Q: Which surface of the target does this binder cover?

A: A mostly helical face of the extradiol ring-cleavage dioxygenase LigAB LigA subunit domain-containing protein, where polar residues border a patch of leucines and a phenylalanine. All structures and binding effects here are computed, not measured.

Q: Here is the target: MSQQAVEQTLGKLLTDESFRERFFTTPRETVSAAGLRLSDIELSALSGLSRSALRSFSASLDPRICRLGPAPQSSPGEQRP

And the 75-residue starting minibinder: MTVSEYLRLLRERRKEYRRRGGSNEQLERIFDHIEYMLLKEKREGLEEPSKRTRKMFELFMKLIELSFSLRELNQ

Structure prediction before any mutation:
Amino acid sequence: MSQQAVEQTLGKLLTDESFRERFFTTPRETVSAAGLRLSDIELSALSGLSRSALRSFSASLDPRICRLGPAPQSSPGEQRP
Amino acid sequence: MTVSEYLRLLRERRKEYRRRGGSNEQLERIFDHIEYMLLKEKREGLEEPSKRTRKMFELFMKLIELSFSLRELNQ
Repeated sequence: MSQQAVEQTLGKLLTDESFRERFFTTPRETVSAAGLRLSDIELSALSGLSRSALRSFSASLDPRICRLGPAPQSSPGEQRP
Repeated sequence: MTVSEYLRLLRERRKEYRRRGGSNEQLERIFDHIEYMLLKEKREGLEEPSKRTRKMFELFMKLIELSFSLRELNQ
């Protein structure tokens, strides 16, 4: 479904620095390598996004920034109450 | 615009995203994260969101709308 592919591409652009960098260099190759099928219209529109704005967004999501606080979740050794 | 107004808007946009067929797990986690940032800043006593949080909110809303606009163009 191309809508799901657009959403997946956006998620990667917002969270995956390596994917984002490759996307703005060779967008079609990058999405194909990730197994995402985008039309020429979809790829063109996504390629017009601001690389610097996406980078700033991703930096604000960086787990390092969020992880400076308390532990994010309970111990993995206890799945049962 | 206040932190509380951004929270209300975020929640309305998230609801709209789901109504329009949005279901991507990464995008849902980003909604959670922006909500977390807004709630944290509200607890810190900020009247308006930080510049970082506002930029995240604004870009994310544009990208969500872009995804639906592309659906209409592609059929």

Each round makes substitutions in the reference, the best binder so far. Does the variant with p.Asn24Tyr, p.Arg52Glu and p.Leu63Tyr retain less affinity than the start?

A: Yes, it is predicted to retain less. In the binder's loop, positions 23 and 24 lose their backbone hydrogen bonds to target Glu7. On helix 3, Glu52 bonds to target Ser60 and Tyr63 reaches target Leu54, apparently without compensating.

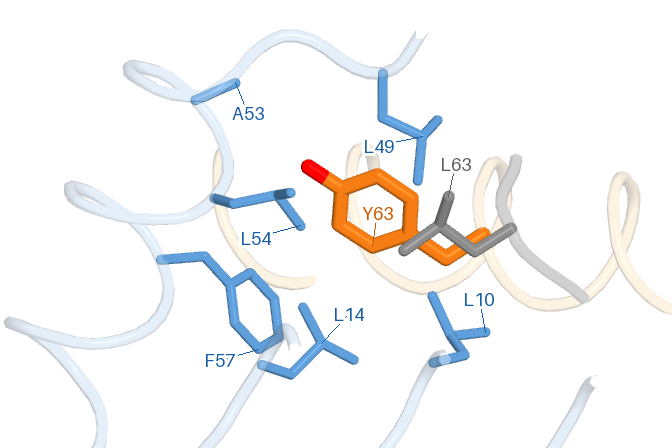
Close-up of p.Leu63Tyr, old side chain gray and new orange, with target residues including Leu10, Leu14, Leu49 and Leu54 in blue. Dashes in these pictures mark polar contacts in a single prediction; some don't hold up in repeat predictions, and the text doesn't count them.

Q: If p.Asn24Ser, p.Arg52Glu and p.Phe60Leu were the only differences, would binding stay the same?

A: No, predicted binding falls sharply. Ser24 keeps the backbone bond to target Glu7, and Glu52 again bonds to target Ser60. But helix 3's Phe60 lies against target Leu14 and Phe57, whereas leucine only grazes the latter. Lost aromatic packing is the likeliest cause.

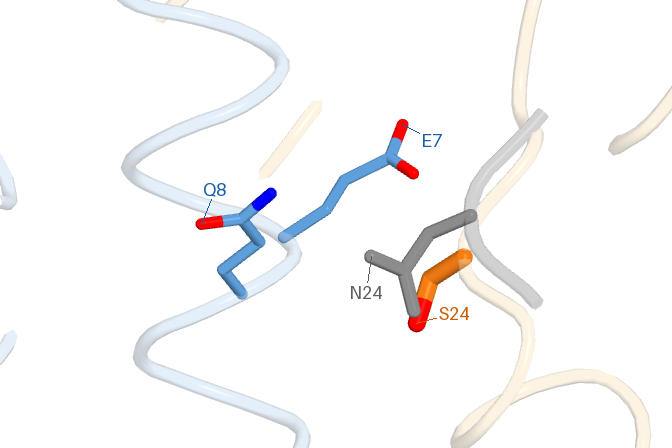
Position 24 with p.Asn24Ser, beside target Glu7 and Gln8.

Q: Do p.Ser23Arg, p.Asn24Tyr and p.Leu63Phe leave affinity intact?

A: No, modelled affinity drops steeply. Phe63 adds contacts with target Leu54 and Phe57, but the loop again loses both backbone bonds to target Glu7. Extra hydrophobic contact seems a poor exchange for them.

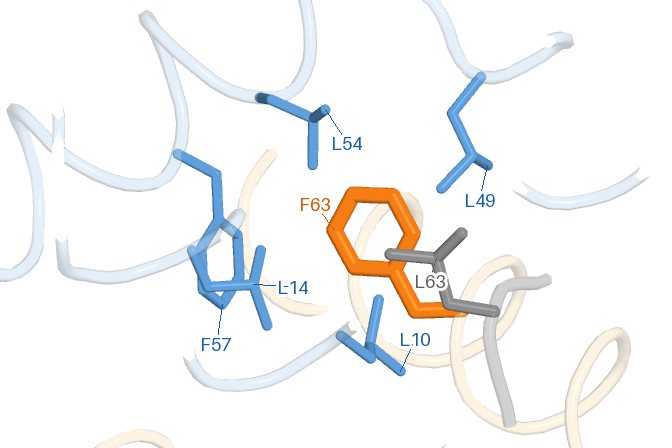
The p.Leu63Phe site among target Leu10, Leu14, Leu49, Leu54 and Phe57.

Q: Do p.Asn24Lys, p.Arg71Trp and p.Asn74Thr weaken the interaction?

A: Yes, the prediction is weaker. Lys24 lets go of target Glu7. At the end of helix 3, Trp71 meets target Gln3 as arginine does, while Thr74 lacks asparagine's hydrogen bonds to target Ser39 and Glu42. Either polar loss could matter.

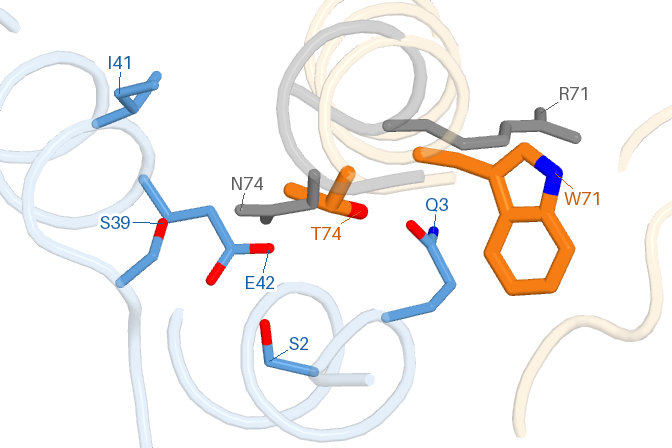
Both p.Asn74Thr and p.Arg71Trp, with target Gln3, Ser39 and Glu42.

Q: Would I regret ordering p.Leu66Ile?

A: Probably, since predicted binding gets much worse. Leu66, on helix 3, skims target Ala45, Leu46 and Leu49, while isoleucine settles against Leu49 alone. Binder Gln26 also loses its bond to target Thr15, and binder Leu27 its contact with target Leu10. Branching near the backbone may shift how the binder sits.

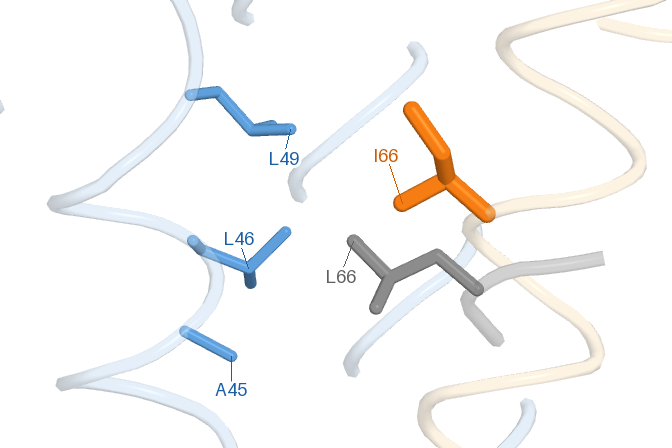
The p.Leu66Ile site facing target Ala45, Leu46 and Leu49.

Q: Where does p.Arg71His stand relative to the reference?

A: Ahead in predicted binding, so it becomes the reference. Arg71 merely rests against target Gln3. Histidine adds a hydrogen bond to it, as does the backbone of binder Arg20. The compact polar ring may hold that glutamine between both partners.

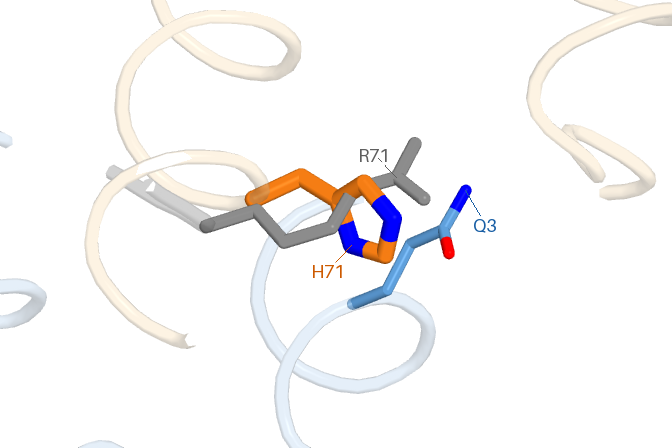
Close-up of p.Arg71His with target Gln3.

Q: Does a variant adding p.Arg20His, p.Gly22Asn and p.Gln26Phe hold less affinity?

A: Yes, far less in the model. Asn22 gains a hydrogen bond to target Glu7, but its loop neighbors 23 and 24 lose theirs. His20 leaves target Gln3, and Phe26, on helix 2, cannot bond to target Thr15. One new bond apparently cannot replace that network.

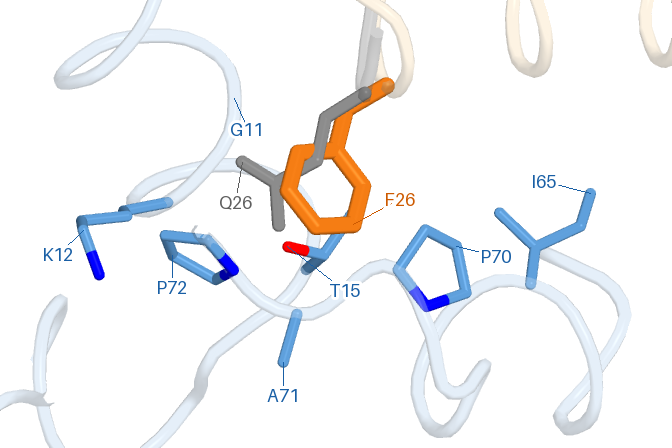
The p.Gln26Phe site near target Gly11, Lys12 and Thr15.

Q: With only p.Arg29Gln, p.Ile34Thr and p.Leu59Arg changed, would binding be the same?

A: No, a large decrease is expected. Leu59, on helix 3, covers target Ala53, Leu54 and Phe57. Arginine keeps only Phe57 and bonds to target Ser56, bringing a probably unwelcome charge to this greasy patch. On helix 2, Gln29 loses target Leu68, and position 34 has no steady contact either way.

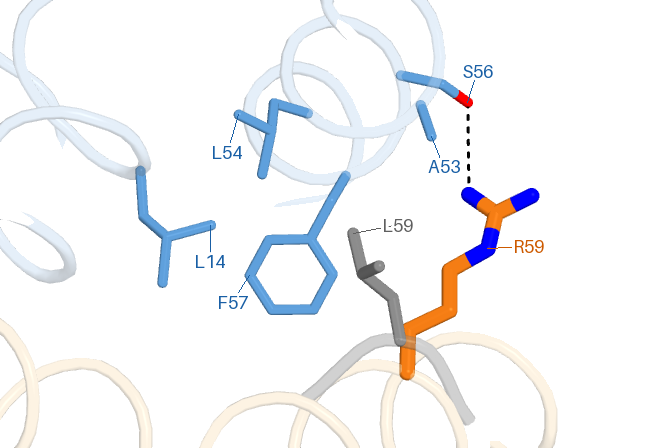
Close-up of p.Leu59Arg with target Ala53, Leu54, Ser56 and Phe57.

Q: Is affinity preserved with p.Tyr17Asn, p.Leu59Phe and p.Phe60Ile?

A: No, computed affinity drops. Phe59 picks up target Leu14 as Ile60 gives it up. Asn17, on helix 1, bonds to target Gln3 as well as tyrosine's partner Glu7, but binder residues 20 and 24 lose their backbone bonds to that pair. The separate effects are unclear.

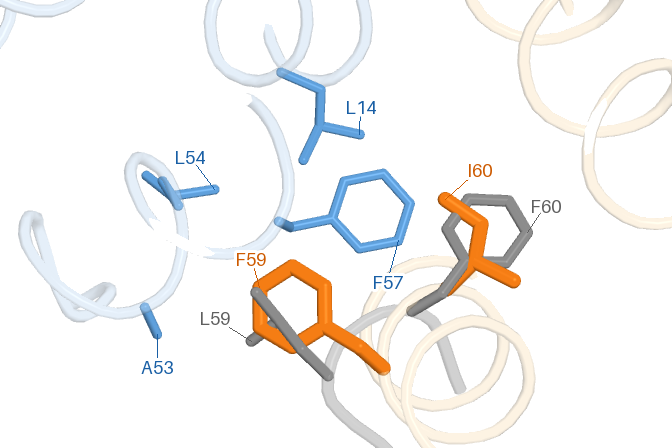
Both p.Leu59Phe and p.Phe60Ile, with target Leu14, Ala53, Leu54 and Phe57.

Q: Do p.Arg20Ile, p.Glu25Arg and p.Ser67Leu loosen the interaction?

A: No, it is predicted to tighten, and all three join His71 in the reference. On helix 3, Ser67 hardly reaches the target, whereas leucine lies against target Val6 and Glu7, plausibly filling a gap. Ile20, on helix 1, keeps the backbone bond to target Gln3 and adds packing. Arg25 only brushes target Ala71 and Pro72.

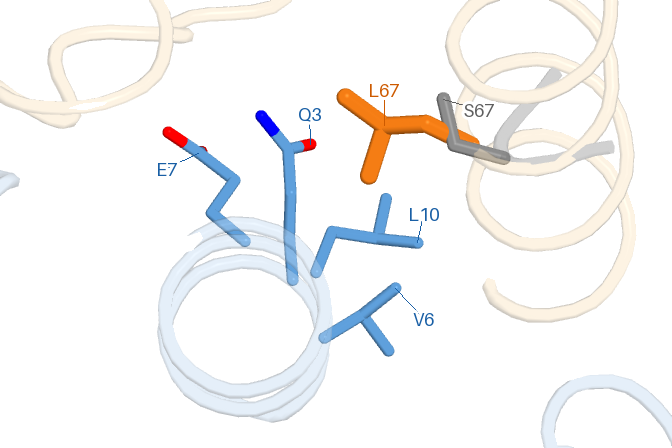
The p.Ser67Leu site beside target Gln3, Val6, Glu7 and Leu10.

Q: Would ordering p.Gln26His, p.His33Tyr and p.Arg52Met be a cause for regret?

A: Not really. Predicted binding is about unchanged, and the reference stays. His26 touches target Thr15 instead of bonding to it, Tyr33 trades target Asp62 for Leu61, and Met52 drops a bond to target Ser60's backbone. These positions seem tolerant, unless the effects cancel.

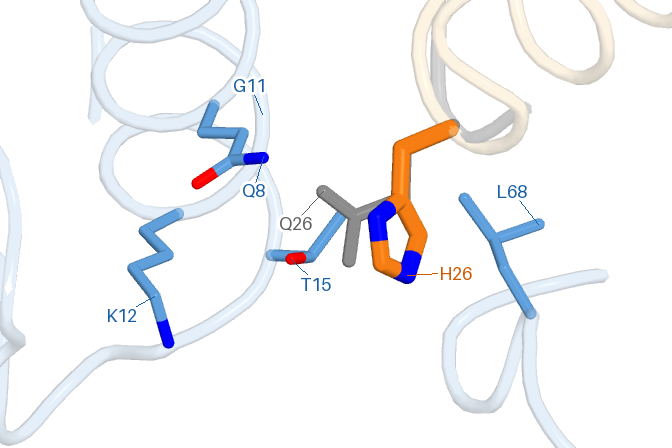
Close-up of p.Gln26His with target Gly11, Thr15 and Leu68.

Q: Where do p.Gln26His, p.Arg29Met and p.Leu66Ile place the binder?

A: Behind the reference, by prediction. Met29 keeps contact with target Leu68, but His26 loses it, along with the bond to target Thr15. Ile66 loses target Ala45 and is the main suspect, given its earlier result alone.

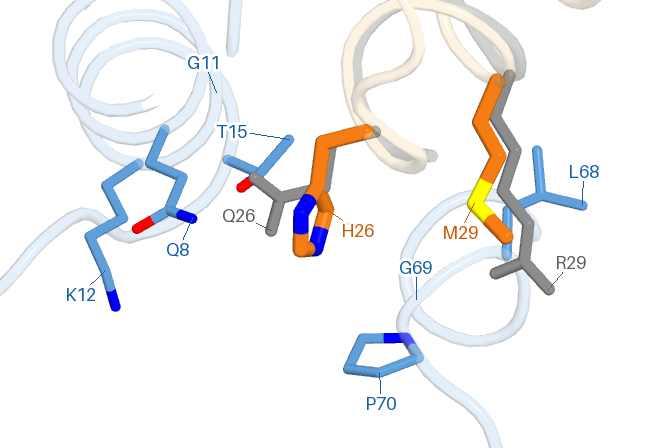
Both p.Gln26His and p.Arg29Met, near target Gly11, Thr15 and Leu68.

Q: Does the p.Arg25Met variant retain less affinity?

A: No, it is modelled to retain about the same, so Arg25 stays. This helix 2 arginine scarcely meets target Ala71 and Pro72, and methionine makes no lasting contact. The positive charge probably contributes little.

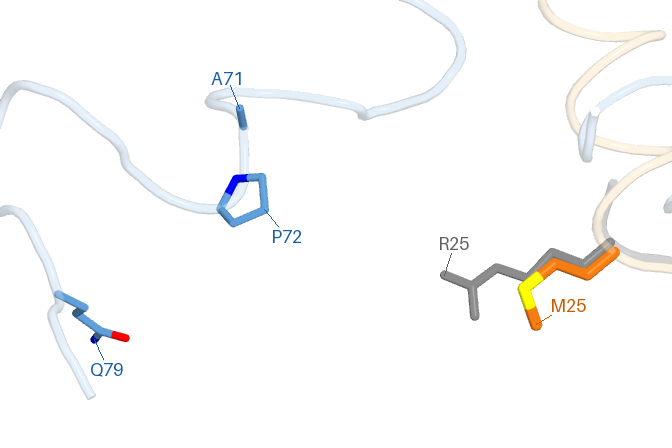
The p.Arg25Met site with target Ala71, Pro72 and Gln79.

Q: Would binding hold steady if only p.Tyr17Leu, p.Ile34Gln and p.Leu70Gln differed?

A: No, it is predicted to fall greatly, and the binder cannot be placed reliably, so the new contacts are unknown. Leucine cannot reproduce Tyr17's hydrogen bond to target Glu7, and glutamine may poorly replace Leu70 against target Val6, Glu42 and Ala45. Gln34 might also unsettle the fold.

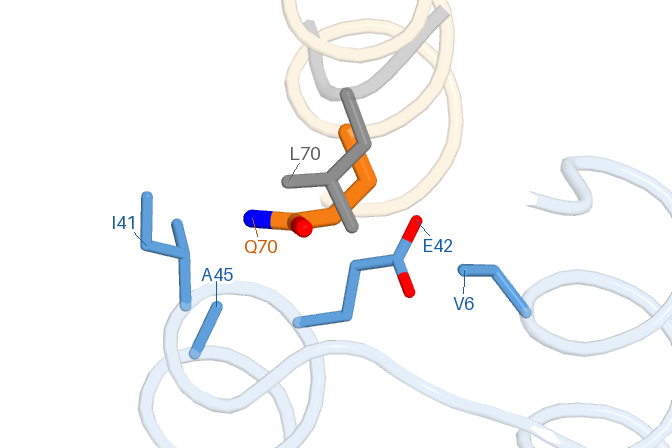
Close-up of p.Leu70Gln with target Val6, Ile41, Glu42 and Ala45.

Q: Does p.Arg29Glu leave affinity intact?

A: Yes, predicted affinity is essentially intact, and the reference is unchanged. Arginine leans on target Leu68, while glutamate just grazes it and target Ile65. Tolerating a charge reversal suggests a peripheral role.

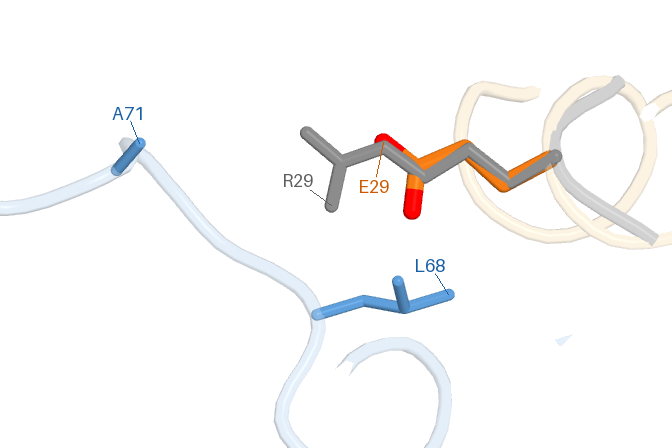
The p.Arg29Glu site near target Leu68 and Ala71.

Q: Does p.Leu70Tyr weaken the interaction?

A: Yes, severely in the model. Tyrosine keeps target Glu42 and Ala45 but loses Val6, and binder Asn74, a turn along helix 3, loses its bond to target Glu42. The ring may be too large for leucine's niche.

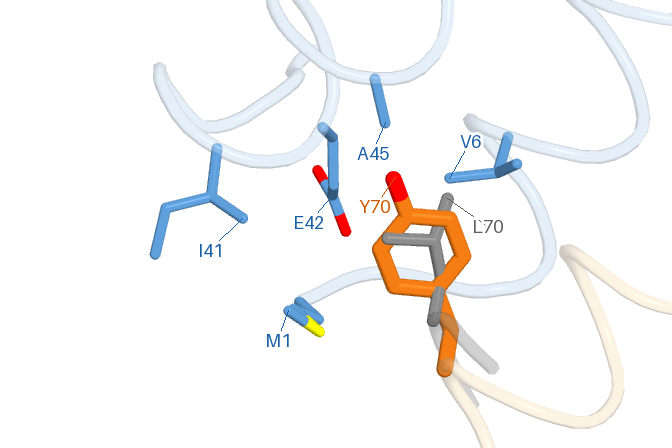
Close-up of p.Leu70Tyr among target Val6, Ile41, Glu42 and Ala45.

Q: Is p.Ile20Met something I'd regret ordering?

A: Probably, as computed binding gets worse. Both residues touch target Gln3 and bond to it through the backbone, so the contacts don't explain the difference.

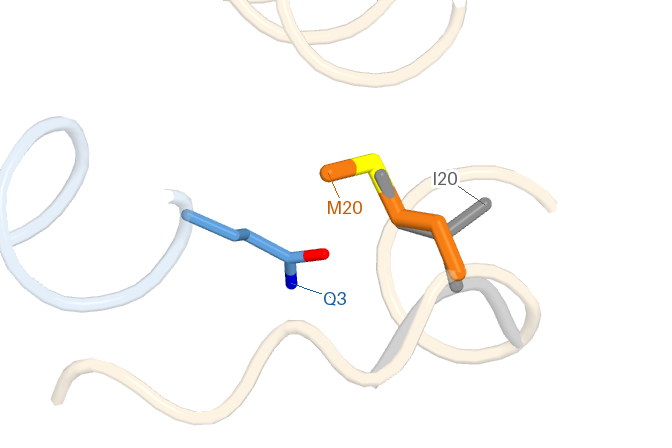
The p.Ile20Met site beside target Gln3.

Q: How does p.Leu70Pro compare with the reference?

A: It is far behind in predicted binding. Proline loses leucine's contacts with target Val6, Glu42 and Ala45, and binder His71 and Asn74 lose their bonds to target Gln3 and Glu42. Lacking a backbone NH, proline probably distorts the helix end.

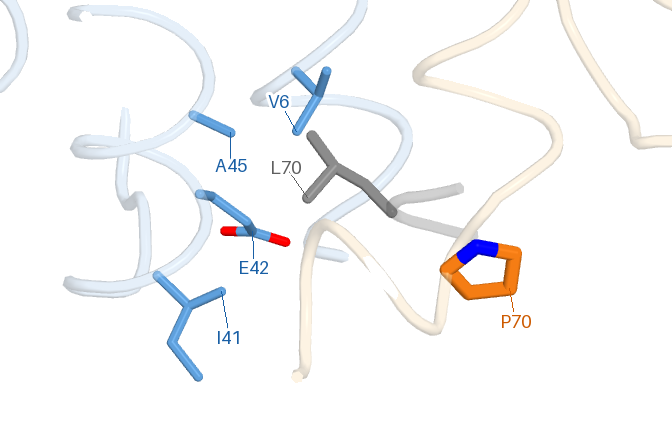
Close-up of p.Leu70Pro facing target Val6, Ile41, Glu42 and Ala45.

Q: Which design is best overall?

A: The one carrying p.Arg20Ile, p.Glu25Arg, p.Ser67Leu and p.Arg71His. It is predicted to bind far better than the start, with a confidently modelled interface.

Its sequence is: MTVSEYLRLLRERRKEYRRIGGSNRQLERIFDHIEYMLLKEKREGLEEPSKRTRKMFELFMKLIELLFSLHELNQ

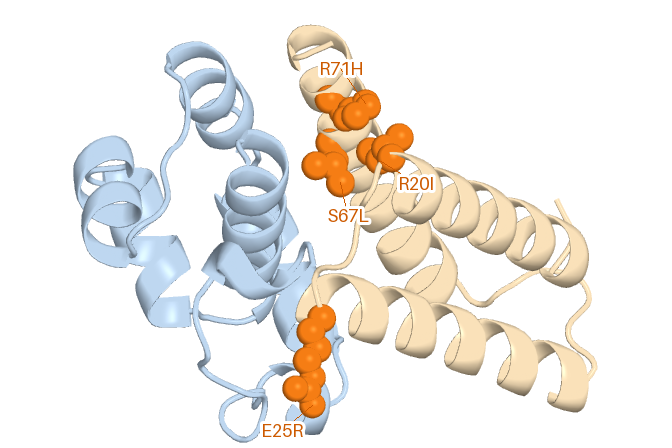
The whole final complex, target pale blue and binder pale orange, with side chains that differ from the start as orange spheres.

Q: What does this target want from a binder?

A: The predictions favor a hydrophobic stripe along helix 3. Binder Leu59, aromatic Phe60 and Leu63 cover the patch around target Leu14 and Phe57, and leucines at 66, 67 and 70 extend the stripe toward target Ala45 and Val6. The evidence is cleanest at 66 and 70, where single substitutions argue against isoleucine at the first and tyrosine or proline at the second.

They also favor polar anchors: binder Tyr17 and the backbone of Ser23 and Asn24 on target Glu7, binder His71 and Ile20's backbone on target Gln3, and binder Asn74 on target Glu42. At position 20, isoleucine is preferred to methionine.

Bulky loop residues at 23 and 24, a charge at 59 and smaller side chains at 60 look best avoided, though each appears only in combined substitutions. Binder positions 25 and 29 offer the clearest room for variation.